# A helical minibinder against a CMP/dCMP-type deaminase domain

An isoleucine on the target's C-terminal tail, one residue from the end of the chain, marks the edge of this binding site. The target is a CMP/dCMP-type deaminase domain-containing protein from the Terrabacteria group, and the binder is an 88-residue minibinder. All structures here are computed, and every effect on binding comes from a calculation, not an experiment.

Target sequence: MVNELERLLSNSNSPYDKECFSCIVVMKDGNTFSGVTVKNSVFRDAIYAEQAAIARAITSGYKYGDFAEIHIMVSTSNINDLRHINKDMIVEHFEPSSEVFLYDINRNSKIMKVGHLIFNIY

Starting binder sequence: SLMKNVVRALYNAFKMMRRTDRLVKEEGSKKYKDDLEFLRKQSIKLSEEFIPKTKDEEIREIKEEALEEAEKKKFSKRVKDKLGKIVF

Co-folded model of the target and the binder:
Amino acid sequence: MVNELERLLSNSNSPYDKECFSCIVVMKDGNTFSGVTVKNSVFRDAIYAEQAAIARAITSGYKYGDFAEIHIMVSTSNINDLRHINKDMIVEHFEPSSEVFLYDINRNSKIMKVGHLIFNIY
Amino acid sequence: SLMKNVVRALYNAFKMMRRTDRLVKEEGSKKYKDDLEFLRKQSIKLSEEFIPKTKDEEIREIKEEALEEAEKKKFSKRVKDKLGKIVF
Repeated sequence: MVNELERLLSNSNSPYDKECFSCIVVMKDGNTFSGVTVKNSVFRDAIYAEQAAIARAITSGYKYGDFAEIHIMVSTSNINDLRHINKDMIVEHFEPSSEVFLYDINRNSKIMKVGHLIFNIY
Repeated sequence: SLMKNVVRALYNAFKMMRRTDRLVKEEGSKKYKDDLEFLRKQSIKLSEEFIPKTKDEEIREIKEEALEEAEKKKFSKRVKDKLGKIVF
């Protein structure tokens, strides 16, 4: 999982110096879908890694209740840079008891439930 | 800002609670009941720490609850329109 997340980071269209993210969603049946940050000169048109991964799963026919885990890596060495992931998108598709796995480039990790993630305000 | 993060957290928590409450009613699962109770307790705690209730906010909450109950009981569109002027 972590090795694949790291390889995915190189697929981000990164002409900009800002951090990027990779994501893998794991379905309850074991299938996975990946996504990376897609940057855009019009910032509003940028795509979060988790948006891309979740969109692929939904396009493949999965629905609420089918999502088991979400794994997200940031390209920086500061795991706290993951405080700005798109929680709105995650909440829409994941149950509160589903697990979130967060990593930085040095493989520092945090594991929590979606229900706990949404209350991280710092 | 910190207050923006608090409001977003509560919004997401309310969204999750609404869905989880529906699942509790449909399936009766202890897992979903536990999830709902956790979300409710954390939302109250966060609200009390950072967001004082006003009279207008209390009224808005009552209207939202009434609208949710109307939808669950399949109230006519006309009744929902009278109740459902959600705050903007």

That isoleucine is the target's Ile121, and the starting binder surrounds it with Leu2, Asn5, Val6 and Phe50. From there, the binder's first helix crosses the target's Phe119, Ile118 and Val91 toward the acidic Asp88 and Glu92. Its second helix meets the target loop that carries Glu95, Pro96 and Ser97. Each variant is made from the running best, which at first is the starting design.

## The second helix and the Asp88 patch

The first variant combines D35L and F38T in the binder's second helix, where Asp35 rests against the target's Pro96 and Phe38 covers its Gly115 and His116. For binding to the target, the pair is predicted to be very harmful. No reliable bound arrangement emerges, so there are no new contacts to inspect. Losing a polar group beside the loop or losing the aromatic cover could each be responsible.

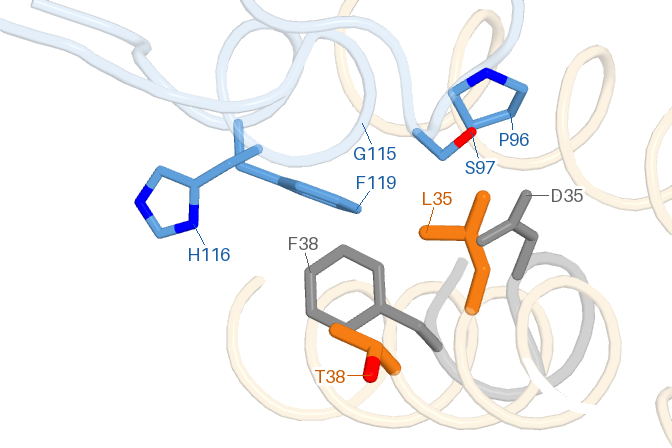
D35L and F38T near the target's Pro96, Ser97, Gly115, His116 and Phe119, with old side chains in gray, new ones in orange and target residues in blue. Each close-up shows one of several predicted models, with close polar atoms joined by dashes; the text counts only contacts that most of the models share.

Q42N shortens the binder's Gln42, which lies against the target's Phe119 in the same helix. The predicted interaction with the target is essentially unaffected. Asn42 still reaches Phe119, and the binder's Leu46 picks up contact with Ile121. Either amide seems long enough for this position, and the running best keeps glutamine.

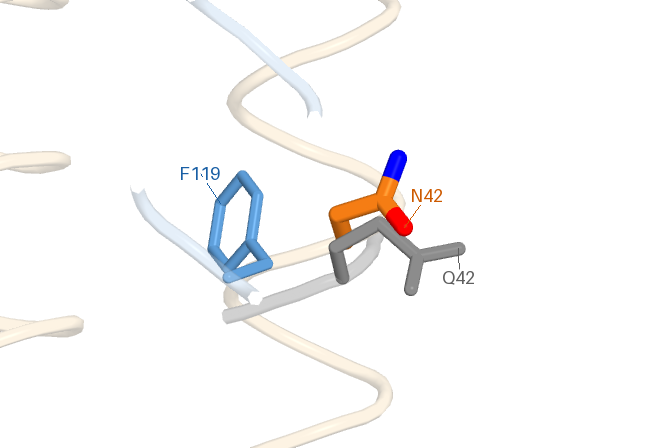
Q42N beside the target's Phe119.

R8W places a large aromatic ring in the first helix, where the binder's Arg8 only grazes the target's Asp88. By the model's reckoning, this variant is a weaker binder than the running best. Trp8 spreads over the target's Lys87, Asp88, Val91 and Ile118 and hydrogen-bonds to Asp88, while the binder's Ala9 and Leu46 gain contact with Ile118 and Phe119, respectively. However, the binder's Asn12 loses its own hydrogen bond to Asp88. The ring may be crowding its neighbor, and a larger footprint brings no predicted benefit. Arg8 stays.

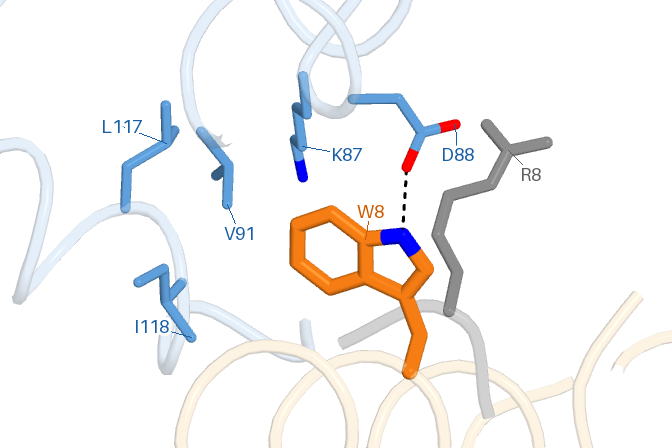
R8W with the target's Lys87, Asp88, Val91, Leu117 and Ile118.

## Around Pro96 and Val91

D35E lengthens the binder's acidic side chain next to the target's Pro96. It comes with F75Y, at a binder loop position that makes no lasting contact with the target. Predicted affinity increases relative to the running best, and both mutations are carried forward.

Glu35 keeps the Pro96 contact and reaches the target's Ser97, hydrogen-bonding to both its backbone and its side chain. It also sits near the like-charged Glu95, and the binder's Tyr32 no longer lies against that residue. Tyr75 remains away from the target. The added reach to Ser97 is the likelier source of the gain, although the two mutations are not tested separately.

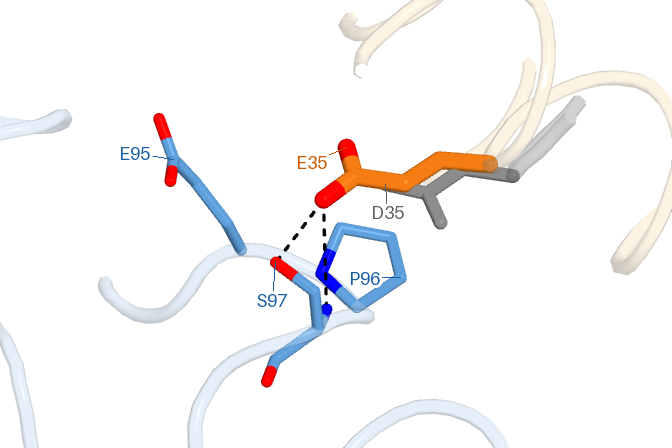
D35E at the target's Glu95, Pro96 and Ser97.

T20N changes the binder's Thr20, a first-helix residue that just brushes the target's Pro96. With this variant, binding is expected to fall far below that of the running best. The model cannot place the binder with confidence, and so light a contact does not explain so large a loss. Threonine may suit a tight space between the helices and the target loop, and it is retained.

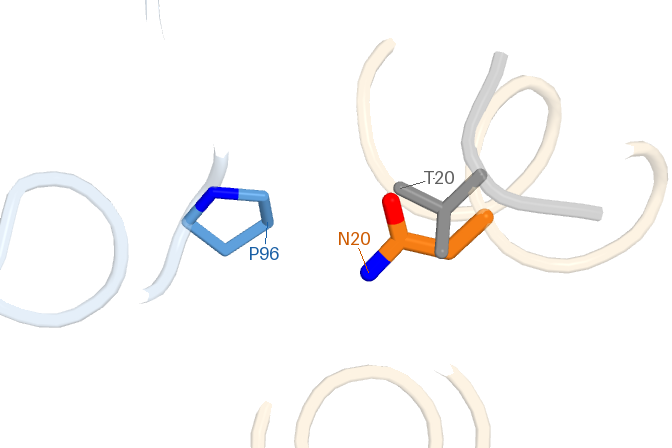
T20N near the target's Pro96.

The next variant pairs N5L with L39F. The binder's Asn5 touches the target's Ile121 and hydrogen-bonds to its backbone, while its Leu39 lies against Pro96 and Phe119 in the starting design. Together the mutations are predicted to do severe harm to binding, and no dependable complex results. Leucine cannot make the side-chain hydrogen bond of Asn5, and phenylalanine may be too bulky at position 39. Either could account for the loss.

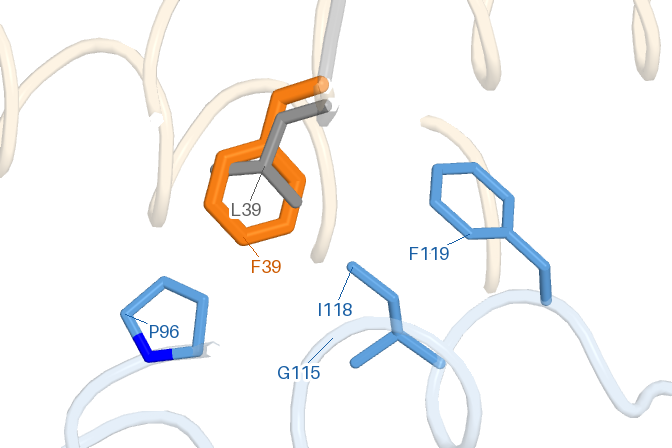
L39F among the target's Pro96, Gly115, Ile118 and Phe119.

N12S and T20Y both alter the first helix. The binder's Asn12 hydrogen-bonds to the target's Asp88 and touches Val91, and its Thr20 sits at the fringe of Pro96. The modelled interaction suffers badly, again with no trustworthy placement of the binder. Serine may be too short to cover Val91, but asparagine at position 20 is already poorly tolerated, so tyrosine there could be enough by itself.

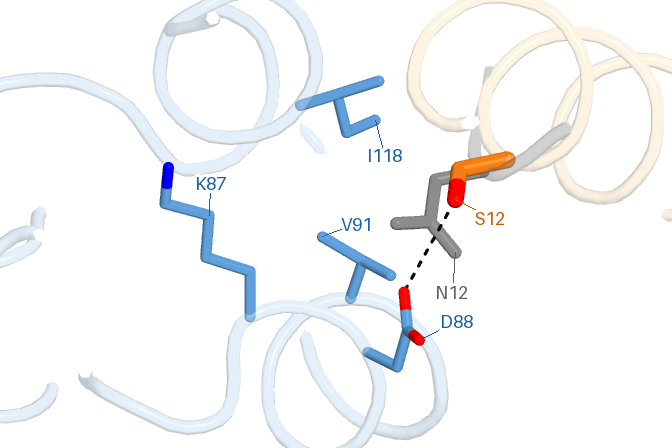
N12S facing the target's Lys87, Asp88, Val91 and Ile118.

N12L replaces the same Asn12, with its hydrogen bond to Asp88 and its contact with Val91, by a nonpolar residue of similar size. The model rates this variant a stronger binder than the running best, and Leu12 is carried forward. It nestles against the target's Lys87, Asp88, Val91 and Ile118, and the binder's Tyr32 regains its packing against Glu95.

Despite its charged rim, this patch appears to reward nonpolar coverage of Val91 and Ile118 more than a hydrogen bond to Asp88. That also suggests the lost bond is not the whole explanation for R8W.

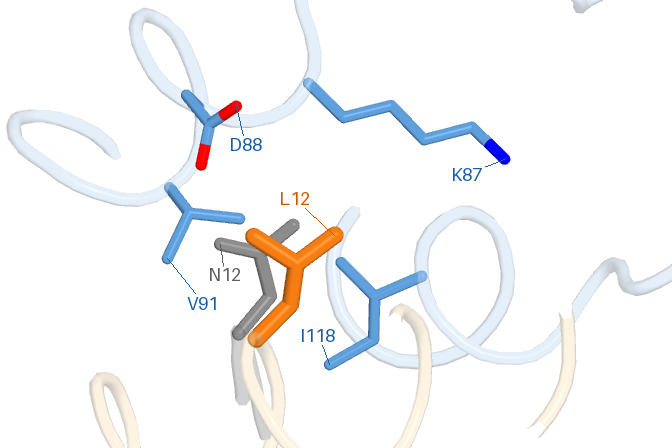
N12L against the target's Lys87, Asp88, Val91 and Ile118.

E35I puts a branched, nonpolar side chain in place of the binder's Glu35, which touches the target's Pro96 and hydrogen-bonds to Ser97 close to Glu95. Computed affinity drops steeply relative to the running best. Ile35 still touches Pro96 and Ser97, but the hydrogen bonds are gone. So are the salt bridge from the binder's Lys31 to Glu95 and the contacts of Val6 with Ile121 and Leu12 with Lys87.

The Ser97 hydrogen bonds probably outweigh any repulsion from Glu95 and help hold the whole binder in position. A preference for a polar side chain also fits the earlier variant containing D35L. Glu35 stays.

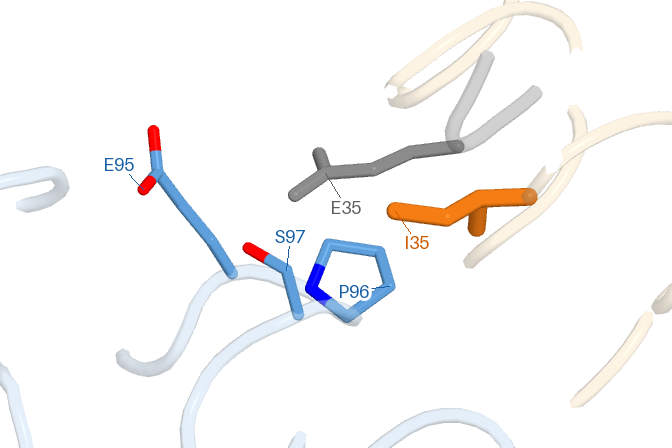
E35I at the target's Glu95, Pro96 and Ser97.

## The Ile121 tail and the binder's periphery

L2S shrinks the binder's Leu2, which rests on the target's Ile121 and Tyr122. It is paired with R78E, a charge reversal in the fourth helix at a residue with no stable target contact. Binding is expected to decrease sharply relative to the running best. Neither new residue engages the target, and the binder's Val6 also loses Ile121. Removing nonpolar cover from the tail is the more direct explanation, though R78E could contribute through the binder's fold or charge.

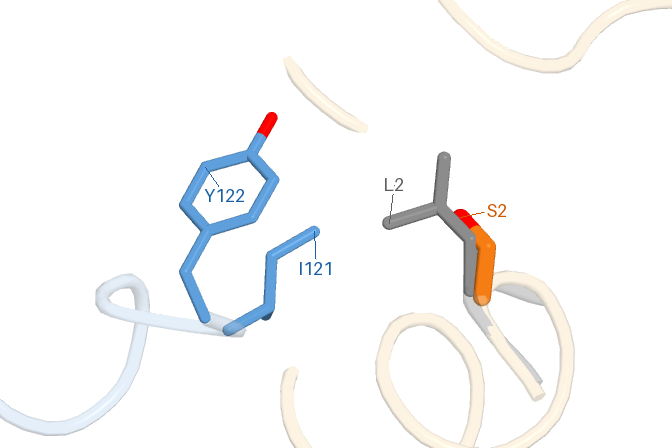
L2S beside the target's Ile121 and Tyr122.

N5I is a single mutation of the binder's Asn5, which both touches the target's Ile121 and hydrogen-bonds to its backbone. For binding to the target, it is predicted to be strongly detrimental. Ile5 keeps the side-chain contact but cannot form the hydrogen bond, and both Leu2 and Val6 lose hold of Ile121. The amide likely pins the tail where those nonpolar neighbors can reach it, a reading consistent with the variant containing N5L. The running best keeps Asn5.

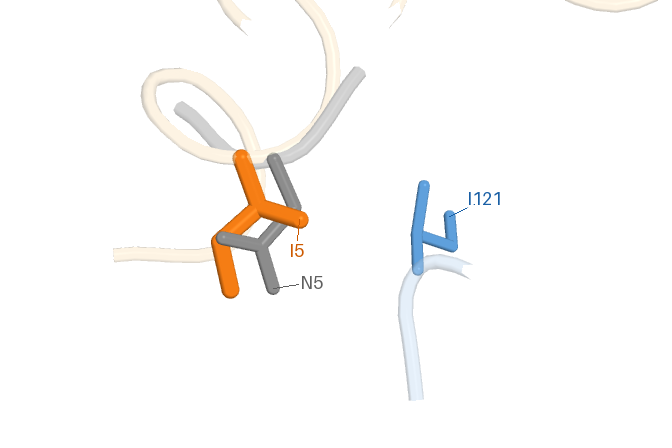
N5I next to the target's Ile121.

K63L changes the binder's Lys63, a third-helix residue that has no persistent contact with the target. The predicted interaction benefits greatly, and this variant becomes the running best. Leu63 does not engage the target either, but the binder's Ala9 and Leu46 now lie against Phe119. Leucine may improve the binder's internal packing and so adjust how the first two helices sit on the target. The contacts alone do not establish why the gain is so large.

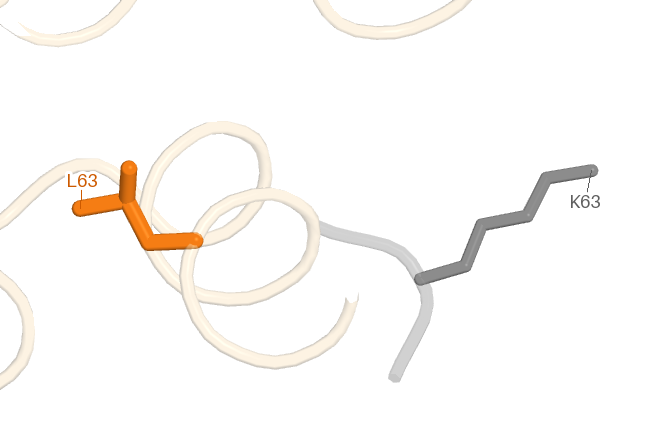
K63L, with the old binder laid onto the new pose and no target residue close enough to be drawn.

F88I alters the binder's last residue, Phe88, which makes only glancing contact with the target's Asp88. By the model's reckoning, the variant binds about as well as the running best. Ile88 has no steady contact with the target, suggesting that the original touch contributes little. Phenylalanine is kept.

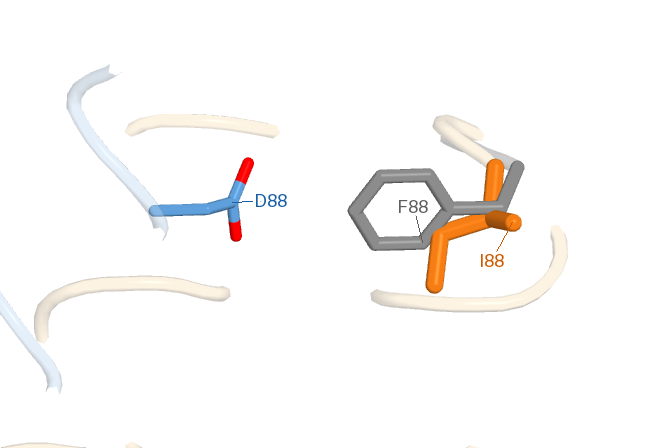
The binder's F88I mutation near the target's Asp88.

## The Phe119 surface and the acidic rim

V6K and S43R each introduce a long, positively charged side chain. The binder's Val6 sits against the target's Ile121, and its Ser43 skims Phe119. Modelled affinity falls far below that of the running best. Lys6 makes no lasting contact, while Arg43 still only skims Phe119. The binder also loses the Leu2 contact with Ile121, the Asn5 hydrogen bond and the Ala9 contact with Phe119. A charge in the nonpolar cluster around Ile121 is the likelier cause, but Arg43 may share the responsibility.

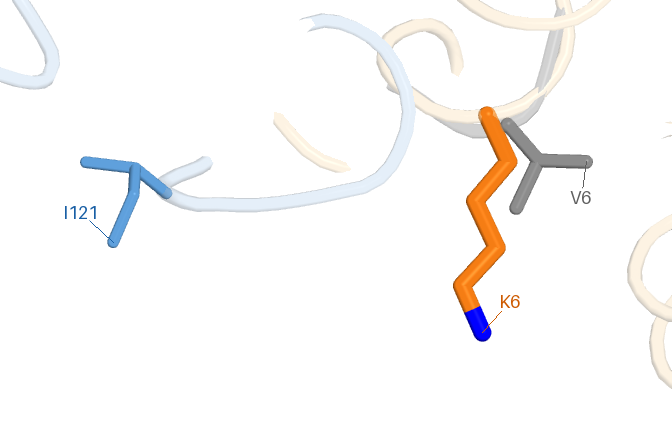
V6K beside the target's Ile121.

R8S and Y32R come next. In the running best, the binder's Arg8 has no stable target contact, and its Tyr32 hydrogen-bonds to the target's Glu95. Binding is expected to stay roughly level with the running best. Ser8 remains out of contact, and Arg32 forms a salt bridge with Glu95. The binder's Lys15 gains a salt bridge to Asp88, while Leu12 loses Val91. Exposed salt bridges often add little because they compete with water, and gains and losses may also cancel here. Neither mutation is carried forward.

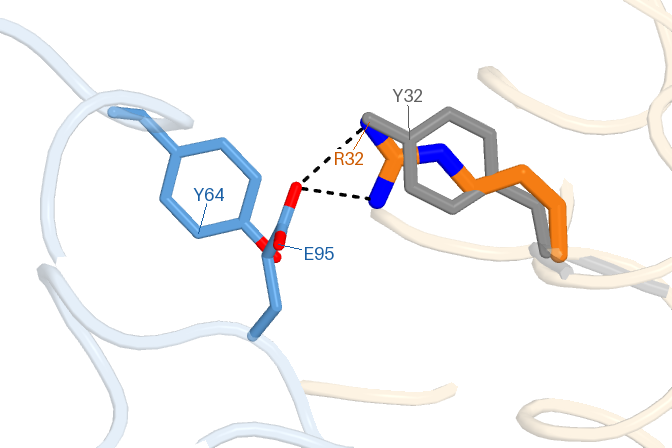
Y32R with the target's Tyr64 and Glu95.

N5D turns the binder's Asn5, hydrogen-bonded to the backbone of the target's Ile121, into an acid. It comes with K15A, which trims a lysine that forms a salt bridge with the target's Glu92. The combination is predicted to be highly damaging to binding. Asp5 still touches Ile121 but makes no hydrogen bond, and Ala15 loses contact with the target. Leu2 and Val6 come away from Ile121, and Ala9 from Phe119.

The resemblance to N5I suggests that position 5 needs a hydrogen-bond donor, which aspartate, isoleucine and leucine side chains all lack. The cost of losing the Lys15 salt bridge cannot be separated out.

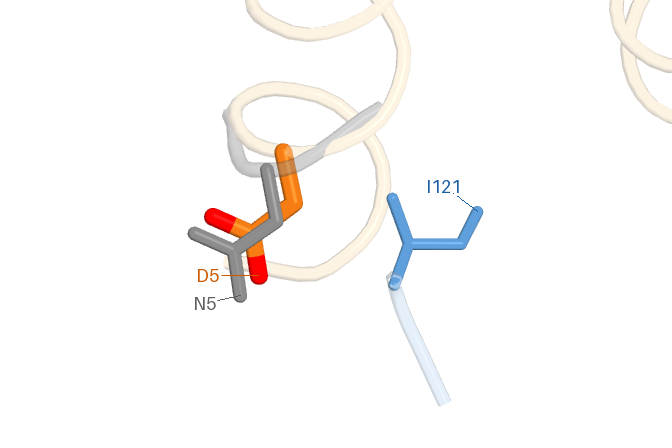
N5D next to the target's Ile121.

## The complex as a whole

The best design overall is the K63L variant, which also carries N12L, D35E and F75Y. It is predicted to bind far better than the starting design, and its interface is modelled with confidence.

Final binder sequence: SLMKNVVRALYLAFKMMRRTDRLVKEEGSKKYKDELEFLRKQSIKLSEEFIPKTKDEEIREILEEALEEAEKKKYSKRVKDKLGKIVF

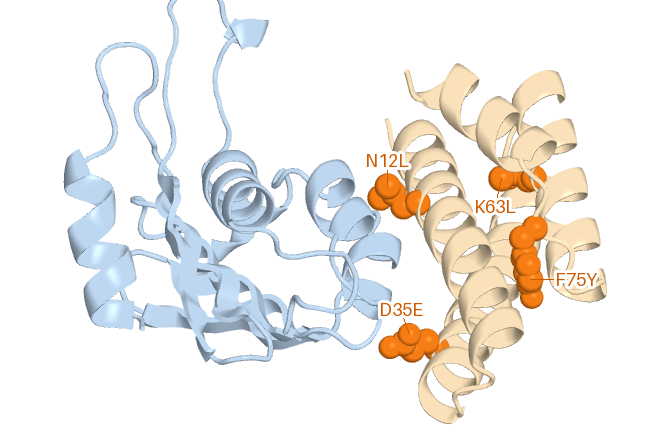
The final complex, with the target in pale blue, the binder in pale orange and side chains that differ from the start shown as orange spheres.

The predictions favor a binder that holds the target's tail with both a hydrogen bond and nonpolar packing. That means asparagine at binder position 5 for the Ile121 backbone, with Leu2 and Val6 around it. They also favor leucine at position 12 over the target's Val91 and Ile118, and glutamate at position 35 to reach Ser97. Thr20 and Leu63 are worth keeping, although direct contacts explain neither.

The rest of the modelled interface is less well tested. The binder's Ala9, Ala13 and Leu46 cover the target's Phe119, Met16 lies among Val91, Pro96, Val114 and Ile118, and Phe38 and Leu39 meet His116 and Pro96, respectively. Lys15 and Arg19 pair with the target's Glu92, and Lys31 with Glu95. Positions 32, 42 and 88 appear to tolerate the replacements tried.

The predictions argue against nonpolar residues at binder positions 5 and 35, tryptophan at position 8, and asparagine or probably tyrosine at position 20. On evidence from paired mutations only, they also discourage small polar or charged side chains in place of the nonpolar residues around the target's Ile121.